# Designing a minibinder for a Cytophagales helix-turn-helix protein

Target sequence: MPFRLWLVFLQGISLLELMEDKEIITAYGKLLKEYRERLNLSQEALADLIDSHPTHISRLENGHKQPTLVTIFKLAAALDLKPEGYIKAISESLRKE

Starting binder sequence: SSTRIKYGLALLAAFSLIDDPEVRKKITKAIELAEKSDDDDDDDDDLPPEVQKAAEEALEAAKKVFAKLA

Structure prediction before any mutation:
């Protein structure tokens, strides 16, 4: 494990602890949509991969629902989300706020 | 109040970056406990106390691994 990745992880965790829940939920949904679209998946296709419904994916992407711990892990597996990427992207999207 | 999304993202990052089997076991335990209370439409910001405790223990173990590598 490169030392710099560990520092980014620790800094990312600290930043998340300081952020408002609504800000994190909104940023997560936006990144979820970006990753889904990069893989050319419809909301229905992604929902099928995690045994859910396309309205659930839509609500997550629009920031209308907070994902559960289990949903976060299922989506990460389905989209191959890498922590160094999404933690950095979330923190950057919210640094102006 | 602490929220599920903060714990979920932190646990996912630790699970992805740490190979330590005891840390990964603690994370898996927290997810298993969460699965028992999980549903599709949950607006509650708080984790059940037992899930929150398991998540905090996993993250503390992860932080100790990082401290040894520093």
């Amino acid at each position: 494990m490169p030392f710099r990745l560990w520092l980014v992880f620790l800094q990312g965790i600290s930043l998340l602890e300081l952020m408002e829940d609504k800000e994190i939920i909104t940023a997560y949904g936006k990144l979820l949509k970006e990753y889904r679209e990069r893989l050319n998946l419809s909301q229905e296709a992604l929902a099928d991969l995690i045994d859910s419904h396309p309205t659930h994916i839509s609500r997550l992407e629009n920031g209308h629902k907070q994902p559960t711990l289990v949903t976060i892990f299922k989506l990460a597996a389905a989209l191959d989300l890498k922590p160094e990427g999404y933690i950095k992207a979330i923190s950057e999207s919210l640094r102006k706020e | 109040s602490s929220t599920r999304i903060k714990y979920g993202l932190a646990l996912l990052a630790a699970f992805s970056l740490i190979d330590d089997p005891e840390v990964r076991k603690k994370i898996t335990k927290a997810i298993e406990l969460a699965e028992k209370s999980d549903d599709d439409d949950d607006d509650d910001d708080d984790l059940p106390p037992e899930v929150q405790k398991a998540a905090e223990e996993a993250l503390e173990a992860a932080k100790k691994v990082f401290a040894k590598l520093a």

All structures here are computed, and every effect on binding is a prediction rather than a measurement.

## The binder's first helix and its flanks

Trial 1. The substitutions are L9N and A70P. Binder Leu9 rests against target Leu16 and Tyr28, while Ala70 has no lasting contact. Does this variant outperform the starting design, our first baseline?

Result: No, it is predicted to underperform by a wide margin. The variant cannot be placed reliably on the target, plausibly because polar asparagine suits the hydrophobic site poorly, though the proline may contribute.

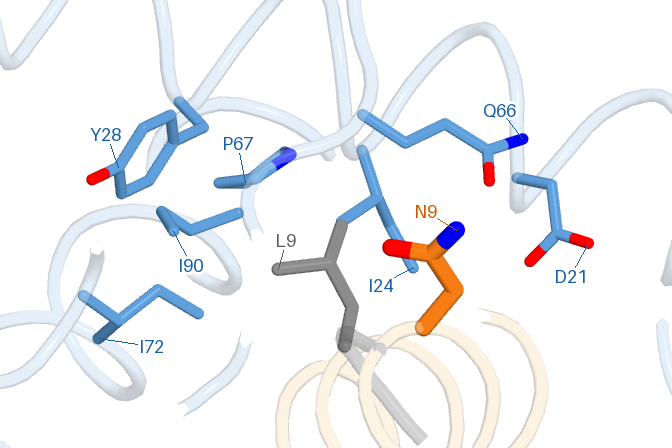
L9N near target Ile24, Tyr28 and Ile72, with the old side chain gray, the new one orange and target residues blue. Here and below, any dashes link polar atoms that lie close in one sampled model; a bond that most other predictions lack is treated as absent in the text.

Trial 2. Binder Phe15 touches target Phe73, Ile18 touches target Trp6, and Phe66 covers target Trp6, Phe9 and Leu10. Is binding preserved with F15M, I18R and F66W?

Result: No, predicted binding is reduced. Met15 keeps its partner, but Arg18 finds none and Trp66 loses target Leu10. Trading a hydrophobic contact for a charged side chain at position 18 may be part of the cost.

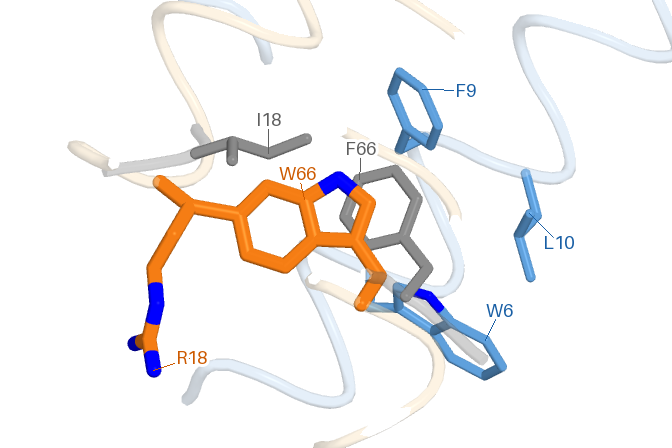
F66W and I18R beside target Trp6, Phe9 and Leu10.

Trial 3. Binder Ser1 grazes target Asp21, and Ala13 contacts target Phe9 and Tyr86. Binder Lys6 forms a salt bridge with target Asp21, hydrogen-bonds to the Met19 backbone and lies against Leu16 and Ile24. Will S1Q, K6R and A13L let the binder engage more strongly?

Result: No, about as strongly in the prediction. Arg6 keeps the salt bridge and backbone bond, as suits another positive side chain. Leu13 adds target Gly12 and Ile13, but the set brings no net gain and is not kept.

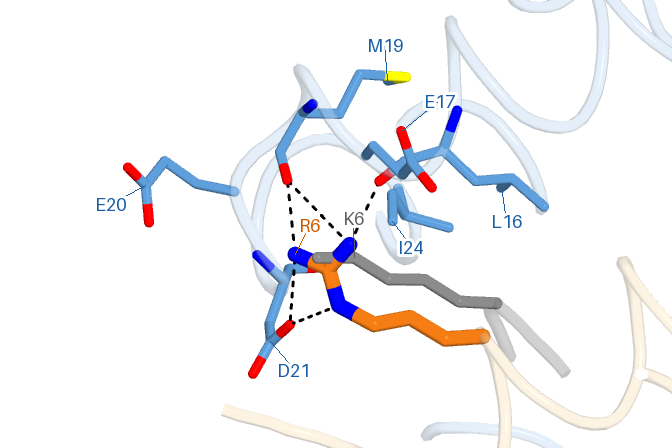
K6R among target Leu16, Met19, Asp21 and Ile24.

Trial 4. Binder Thr3 hydrogen-bonds to target Asp21, Lys6 pairs with the same acid, and Gly8 lightly brushes target Leu69, Ile72 and Phe73. Is the T3R, K6F, G8I variant a stronger binder?

Result: No, it is predicted to be far weaker, and no dependable bound arrangement emerges. Phenylalanine cannot form the salt bridge, and isoleucine may crowd the space where glycine sits.

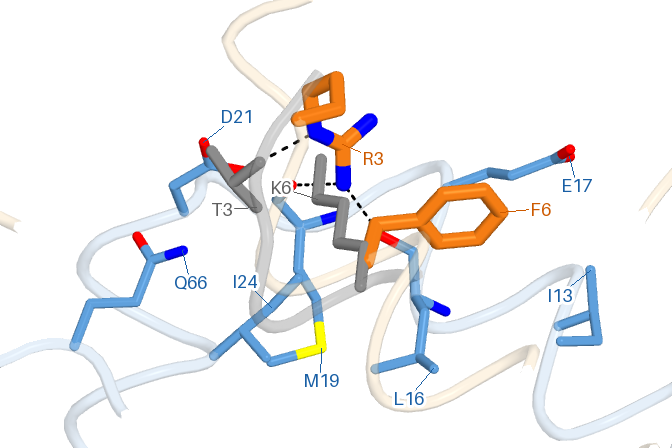
K6F and T3R near target Leu16, Met19, Asp21 and Gln66.

Trial 5. Binder Arg4 hydrogen-bonds with target Gln66 and lies along Thr68 and Leu69. Binder Ala13 touches target Phe9 and bonds through its backbone to Tyr86. What do R4N and A13K do to the interaction?

Result: They loosen the modelled interaction. Asn4 reaches only target Gln66, while Lys13 exchanges alanine's contacts for target Leu10 and Ile87. Shorter reach at position 4 and a charge in nonpolar surroundings at 13 could both matter.

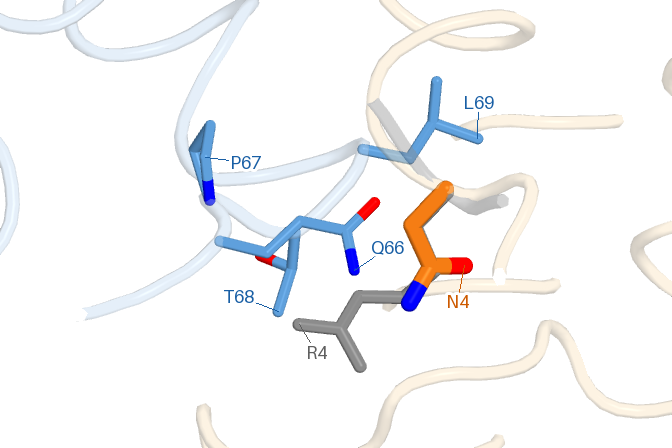
R4N beside target Gln66, Pro67, Thr68 and Leu69.

Trial 6. Binder Ala10 only skims target Phe9 and Ile13, and Glu35 skims target Val70. Is it correct that the A10F, E35R variant outperforms the baseline?

Result: No, it is predicted to underperform, although Phe10 reaches target Ile13, Leu16 and Glu17. Arg35 settles against target Val70 but comes close to Lys74, so charge repulsion, or the bulk of the new ring, may outweigh the added contact.

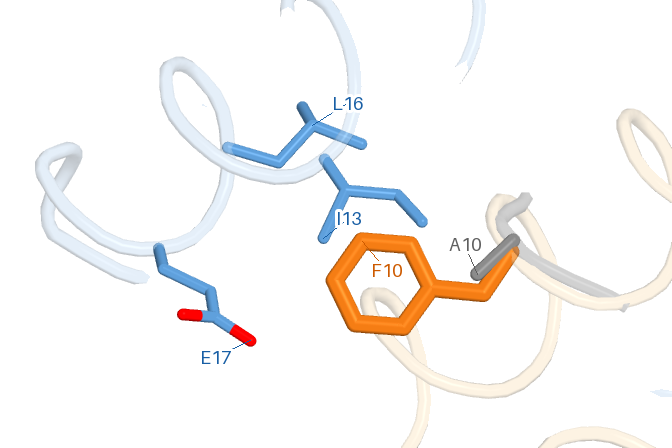
A10F beside target Ile13, Leu16 and Glu17.

Trial 7. Binder Ile5 nestles among target Ile24, Ile25, Tyr28, Gln66 and Pro67. Binder Gly8 brushes target Leu69, Ile72 and Phe73, and Phe66 covers target Trp6, Phe9 and Leu10. Is binding preserved with I5F, G8S and F66L?

Result: No, predicted binding is greatly reduced. Phe5 and Ser8 both meet target Ile72, but binder positions 4 and 5 each lose a hydrogen bond to target Gln66, and Leu66 loses target Leu10. The extra bulk may shift the start of the helix away from the target loop.

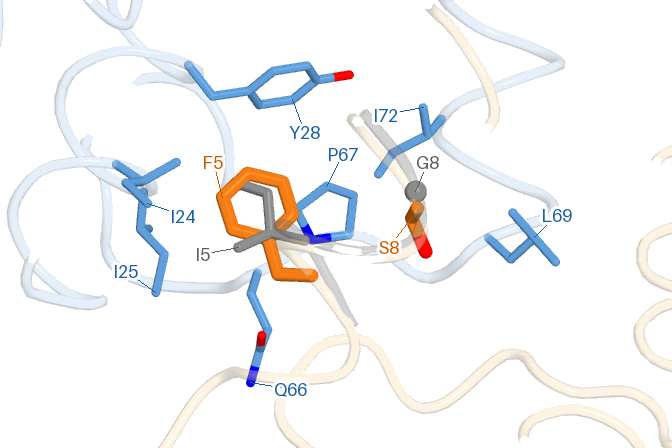
I5F and G8S among target Ile24, Tyr28, Gln66, Leu69 and Ile72.

Trial 8. Binder Ile5 occupies the site by target Tyr28, Ala10 skims target Phe9 and Ile13, and Leu12 sits against target Ile72, Phe73, Ala76 and Tyr86. Will I5N, A10I and L12N let the binder engage more strongly?

Result: No, it is expected to engage far less strongly, and its position becomes uncertain. The asparagines probably undermine hydrophobic anchors, since burying an amide without hydrogen-bond partners is costly.

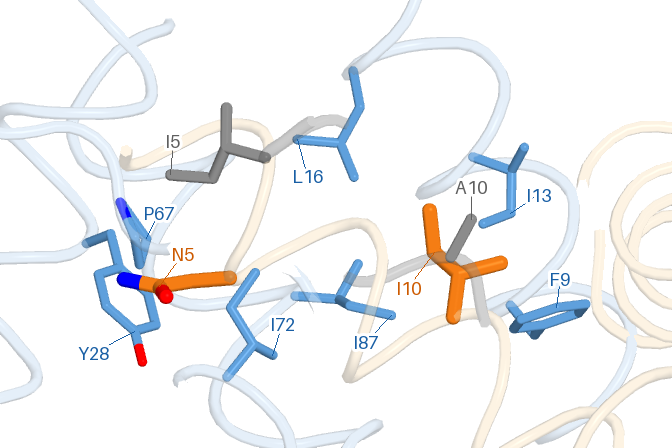
I5N and A10I laid onto the baseline pose, near target Phe9, Ile13, Tyr28 and Pro67.

Trial 9. Binder Lys6 bonds to target Asp21 and Met19, while Leu11 leans on target Leu69 and Phe73. Is the K6I, L11Y variant a stronger binder?

Result: No, it is predicted to be much weaker, with no well-defined complex. Removing the charge at position 6 is again a suspect, although tyrosine may also be too large for position 11.

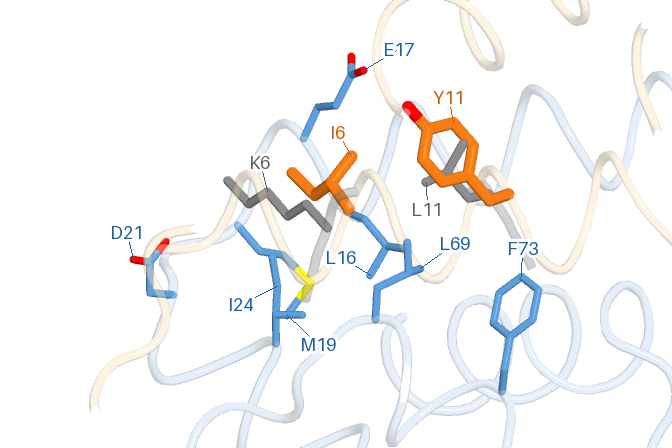
K6I and L11Y with target Met19, Asp21, Leu69 and Phe73.

## Around target Phe9 and Tyr86

Trial 10. Binder Thr3 hydrogen-bonds to target Asp21, Ala13 contacts target Phe9 and Tyr86, and Asp19, in a binder loop, has no regular partner. What do T3S, A13L and D19P do to the interaction?

Result: They tighten the modelled interaction, and all three enter the baseline. Ser3 keeps its hydrogen bond, Leu13 adds target Gly12, Ile13, Pro83 and Ile87, and Pro19 makes no lasting contact. Leucine seems to fill a hydrophobic hollow, but the A13L variant in trial 3 is only on par, so the accompanying substitutions probably matter too.

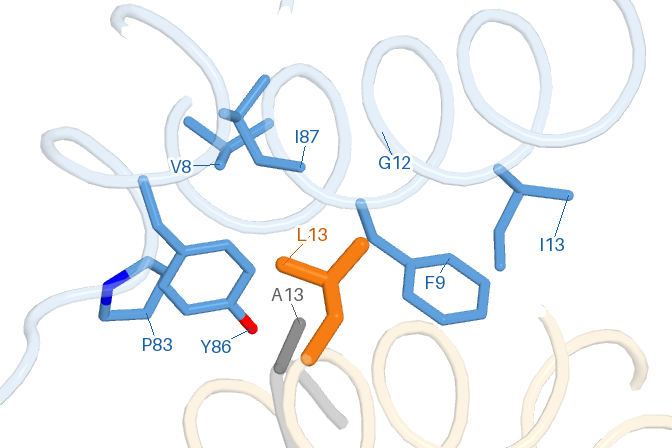
A13L among target Phe9, Gly12, Ile13, Pro83, Tyr86 and Ile87.

Trial 11. Binder Leu9 rests on target Leu16 and Tyr28. In the binder's third helix, Phe66 now touches only target Trp6, and Leu69 has no consistent contact. Does the L9A, F66K, L69S variant outperform the baseline?

Result: No, it is predicted to underperform severely, without a reliable binding position. Alanine may leave a cavity at position 9, and lysine may be a poor substitute for the ring at 66.

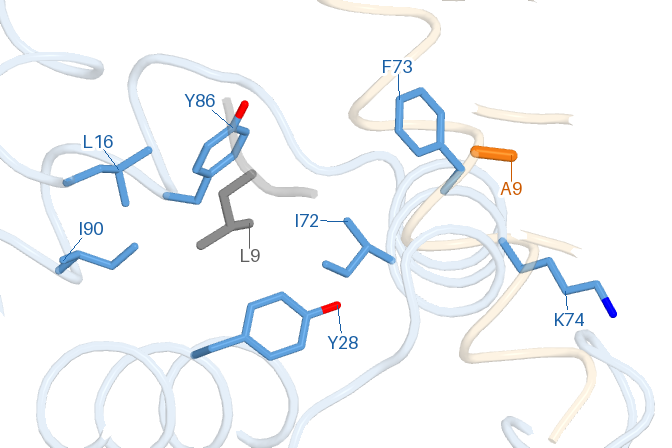
L9A laid onto the baseline pose, near target Leu16, Tyr28, Ile72 and Tyr86.

Trial 12. Binder Leu12 contacts target Ile72, Phe73, Ala76 and Tyr86, and Ala14 touches target Phe9. Is binding preserved with L12V and A14E?

Result: No, predicted binding falls sharply, and the modelled complex is too uncertain to show contacts. Valine is shorter and less suited to helices, while glutamate puts a charge beside a nonpolar ring. Either could be responsible.

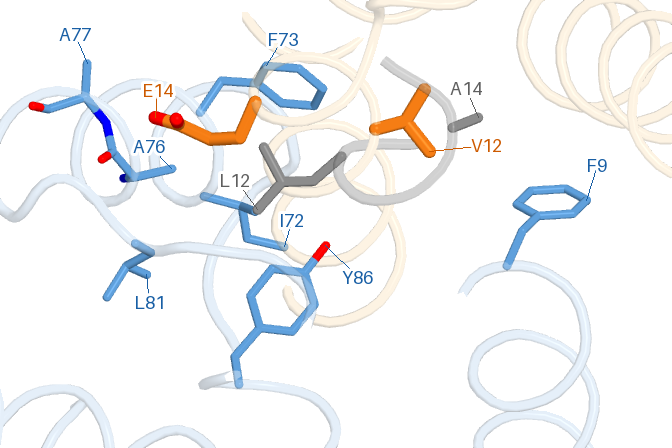
L12V and A14E laid onto the baseline pose, near target Phe9, Phe73, Ala76 and Tyr86.

## The target's Lys65 to Phe73 stretch

Trial 13. Binder Phe15 lies against target Phe73, while binder Leu69 has no settled partner. Will F15H and L69Q let the binder engage more strongly?

Result: No, it is expected to engage about as strongly, and the baseline stays. His15 still meets target Phe73, and Gln69 just grazes target Met1. Another flat ring seems able to serve at position 15.

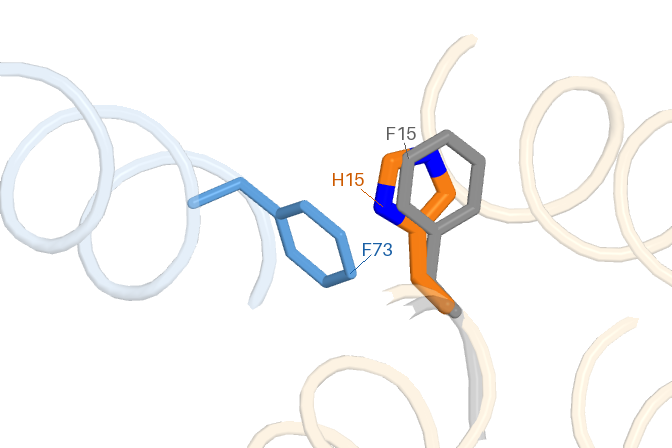
F15H beside target Phe73.

Trial 14. Binder Arg4 hydrogen-bonds with target Gln66 and Pro67 and touches Thr68. Binder Asp40 has no lasting contact, and Phe66 meets target Trp6. Is the R4Q, D40P, F66M variant a stronger binder?

Result: Yes, it is predicted to be stronger and becomes the baseline. Gln4 keeps its backbone bond to target Gln66 and now hydrogen-bonds to the backbone of target Leu69. Pro40 gains a backbone bond to target Lys65, and Met66 touches target Trp6 and Phe9. Any of these could explain the gain.

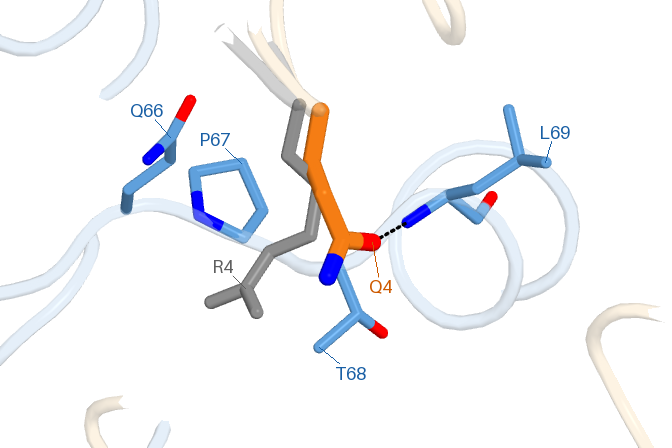
R4Q alongside target Gln66, Pro67, Thr68 and Leu69.

Trial 15. In the binder's loops, Ile18 touches target Phe9, Asp38 bonds to target Thr68 and touches Val70, and the Asp42 backbone bonds to target Lys65. What do I18V, D38P and D42Q do to the interaction?

Result: Nothing notable; the predicted interaction holds, and the baseline is unchanged. Val18 keeps its partner, but binder positions 38, 40 and 42 lose their hydrogen bonds to the target, which suggests those bonds contribute little.

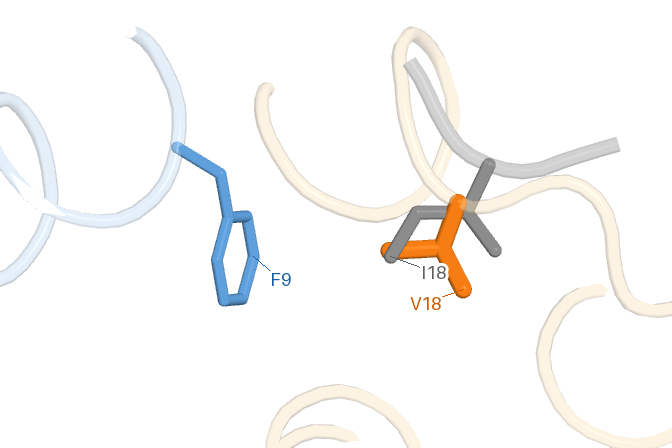
I18V beside target Phe9.

Trial 16. Binder Ala10 scarcely reaches target Ile13 and Leu16, and Ile31, in the binder's second helix, touches target Phe73. Is it correct that the A10M, I31V variant outperforms the baseline?

Result: Yes, it is predicted to outperform it, and both substitutions are kept. Met10 lies against target Ile13 and Leu16, Val31 meets target Leu69 and Phe73, and binder Leu9 gains target Ile72. A closer hydrophobic fit is the likely reason, though neither substitution is tested alone.

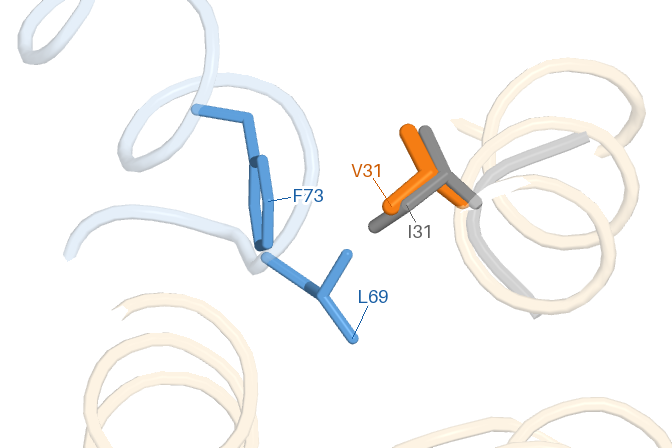
I31V beside target Leu69 and Phe73.

## Along the target's N-terminal helix

Trial 17. Binder Met10 touches target Ile13 and Leu16, Leu13 fills the hollow between target Phe9 and Ile87, and Leu17 meets target Leu5, Val8, Phe9 and Pro83. Is binding preserved with M10L, L13A and L17I?

Result: No, predicted binding is reduced. Leu10 keeps both partners, but Ala13 makes only glancing contacts and lacks the backbone bond to target Tyr86. Ile17 trades target Val8 and Pro83 for Met1. Poorer filling at positions 13 and 17 is a plausible cause.

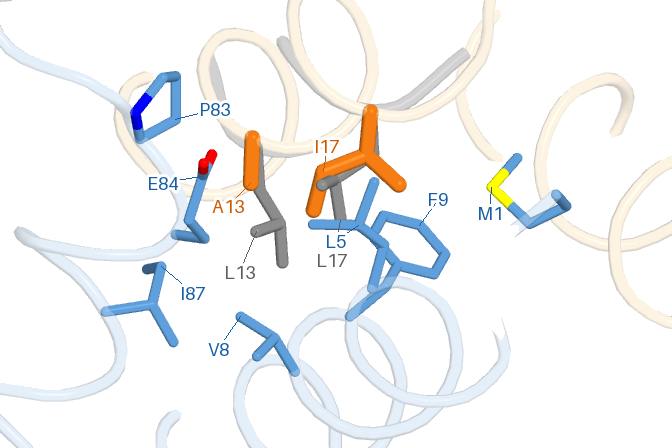
L13A and L17I near target Leu5, Val8, Phe9, Pro83 and Ile87.

Trial 18. Binder Lys6 bonds to target Asp21 and Met19, Met10 touches target Ile13 and Leu16, and Leu47 rests on target Leu69. Will K6L, M10A and L47M let the binder engage more strongly?

Result: No, far less strongly in the prediction. Leu6 touches target Leu16 and Glu17 but makes neither polar bond, Ala10 hardly reaches the target, and Met47 loses its contact. Since earlier baselines manage with Ala10, the missing charge may account for much of the drop.

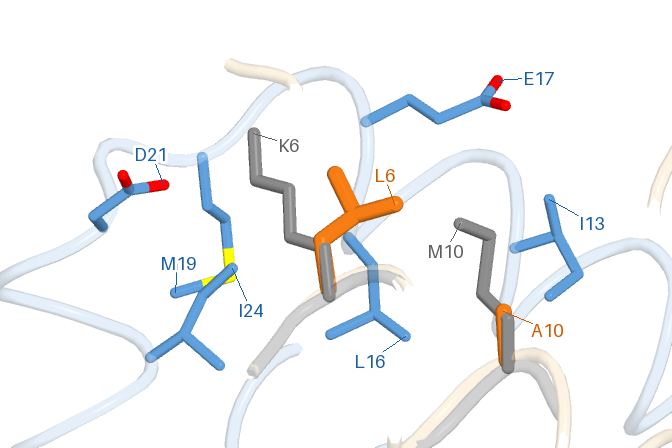
K6L and M10A near target Ile13, Leu16, Glu17, Met19 and Asp21.

Trial 19. Binder Leu9 sits among target Leu16, Tyr28, Ile72 and Tyr86, and Leu17 meets target Leu5, Val8, Phe9 and Pro83. Is the L9K, L17Y variant a stronger binder?

Result: No, it is predicted to be far weaker. Lys9 hydrogen-bonds to target Tyr86 and Tyr17 adds target Glu84, but binder Gln4 and Leu13 lose their backbone bonds to target Gln66 and Tyr86. Burying a charge at position 9 probably costs more than the new contacts return.

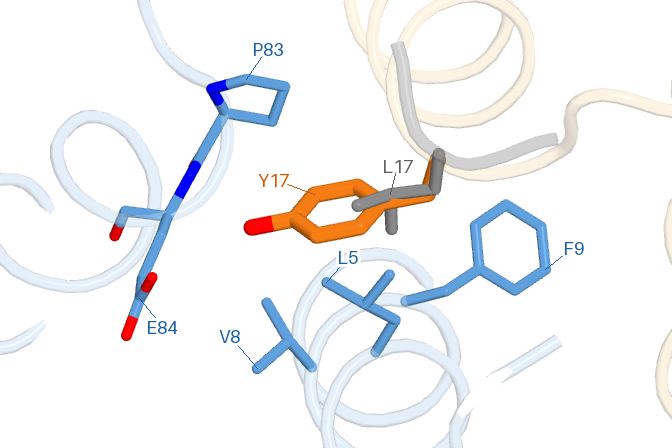
L17Y among target Leu5, Val8, Phe9, Pro83 and Glu84.

## The whole interface

The best design comes from trial 16 and carries T3S, R4Q, A10M, A13L, D19P, I31V, D40P and F66M. It is predicted to bind far better than the starting design, and its interface is modelled with confidence.

Final binder sequence: SSSQIKYGLMLLLAFSLIPDPEVRKKITKAVELAEKSDDPDDDDDDLPPEVQKAAEEALEAAKKVMAKLA

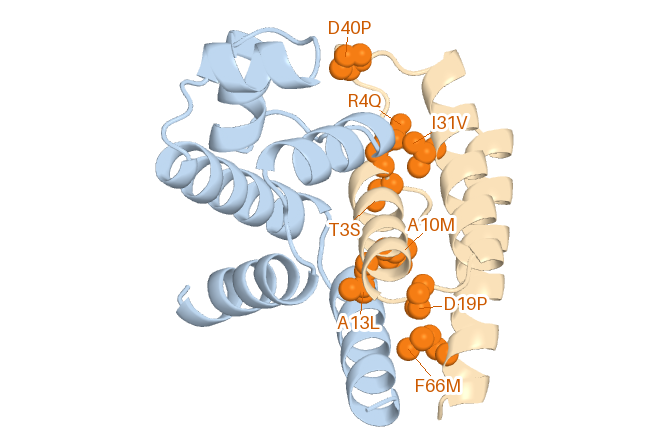
The final complex, with the target pale blue, the binder pale orange and side chains that differ from the start as orange spheres.

The predictions favor a binder helix with an aliphatic face. Ile5 and Leu9 sit by target Tyr28, Leu12 by target Phe73 and Tyr86, and Leu13 and Leu17 by target Phe9 and Pro83. Flexible methionines at binder positions 10 and 66 extend this surface, and Val31 fits against target Leu69 and Phe73.

At the edge, they favor lysine or arginine at binder position 6 and a small hydroxyl side chain at 3, both facing target Asp21, with glutamine at 4 bonding to the target backbone. Binder position 15 and loop positions 38 and 42 appear more tolerant.

Because the substitutions come in groups, these preferences are inferences. The predictions argue against polar or shortened side chains at binder positions 9 and 12, a polar residue at 5, added bulk at 5 and 8, charges at 13 and 14, a positive charge near target Lys74, and losing the positive charge at binder position 6.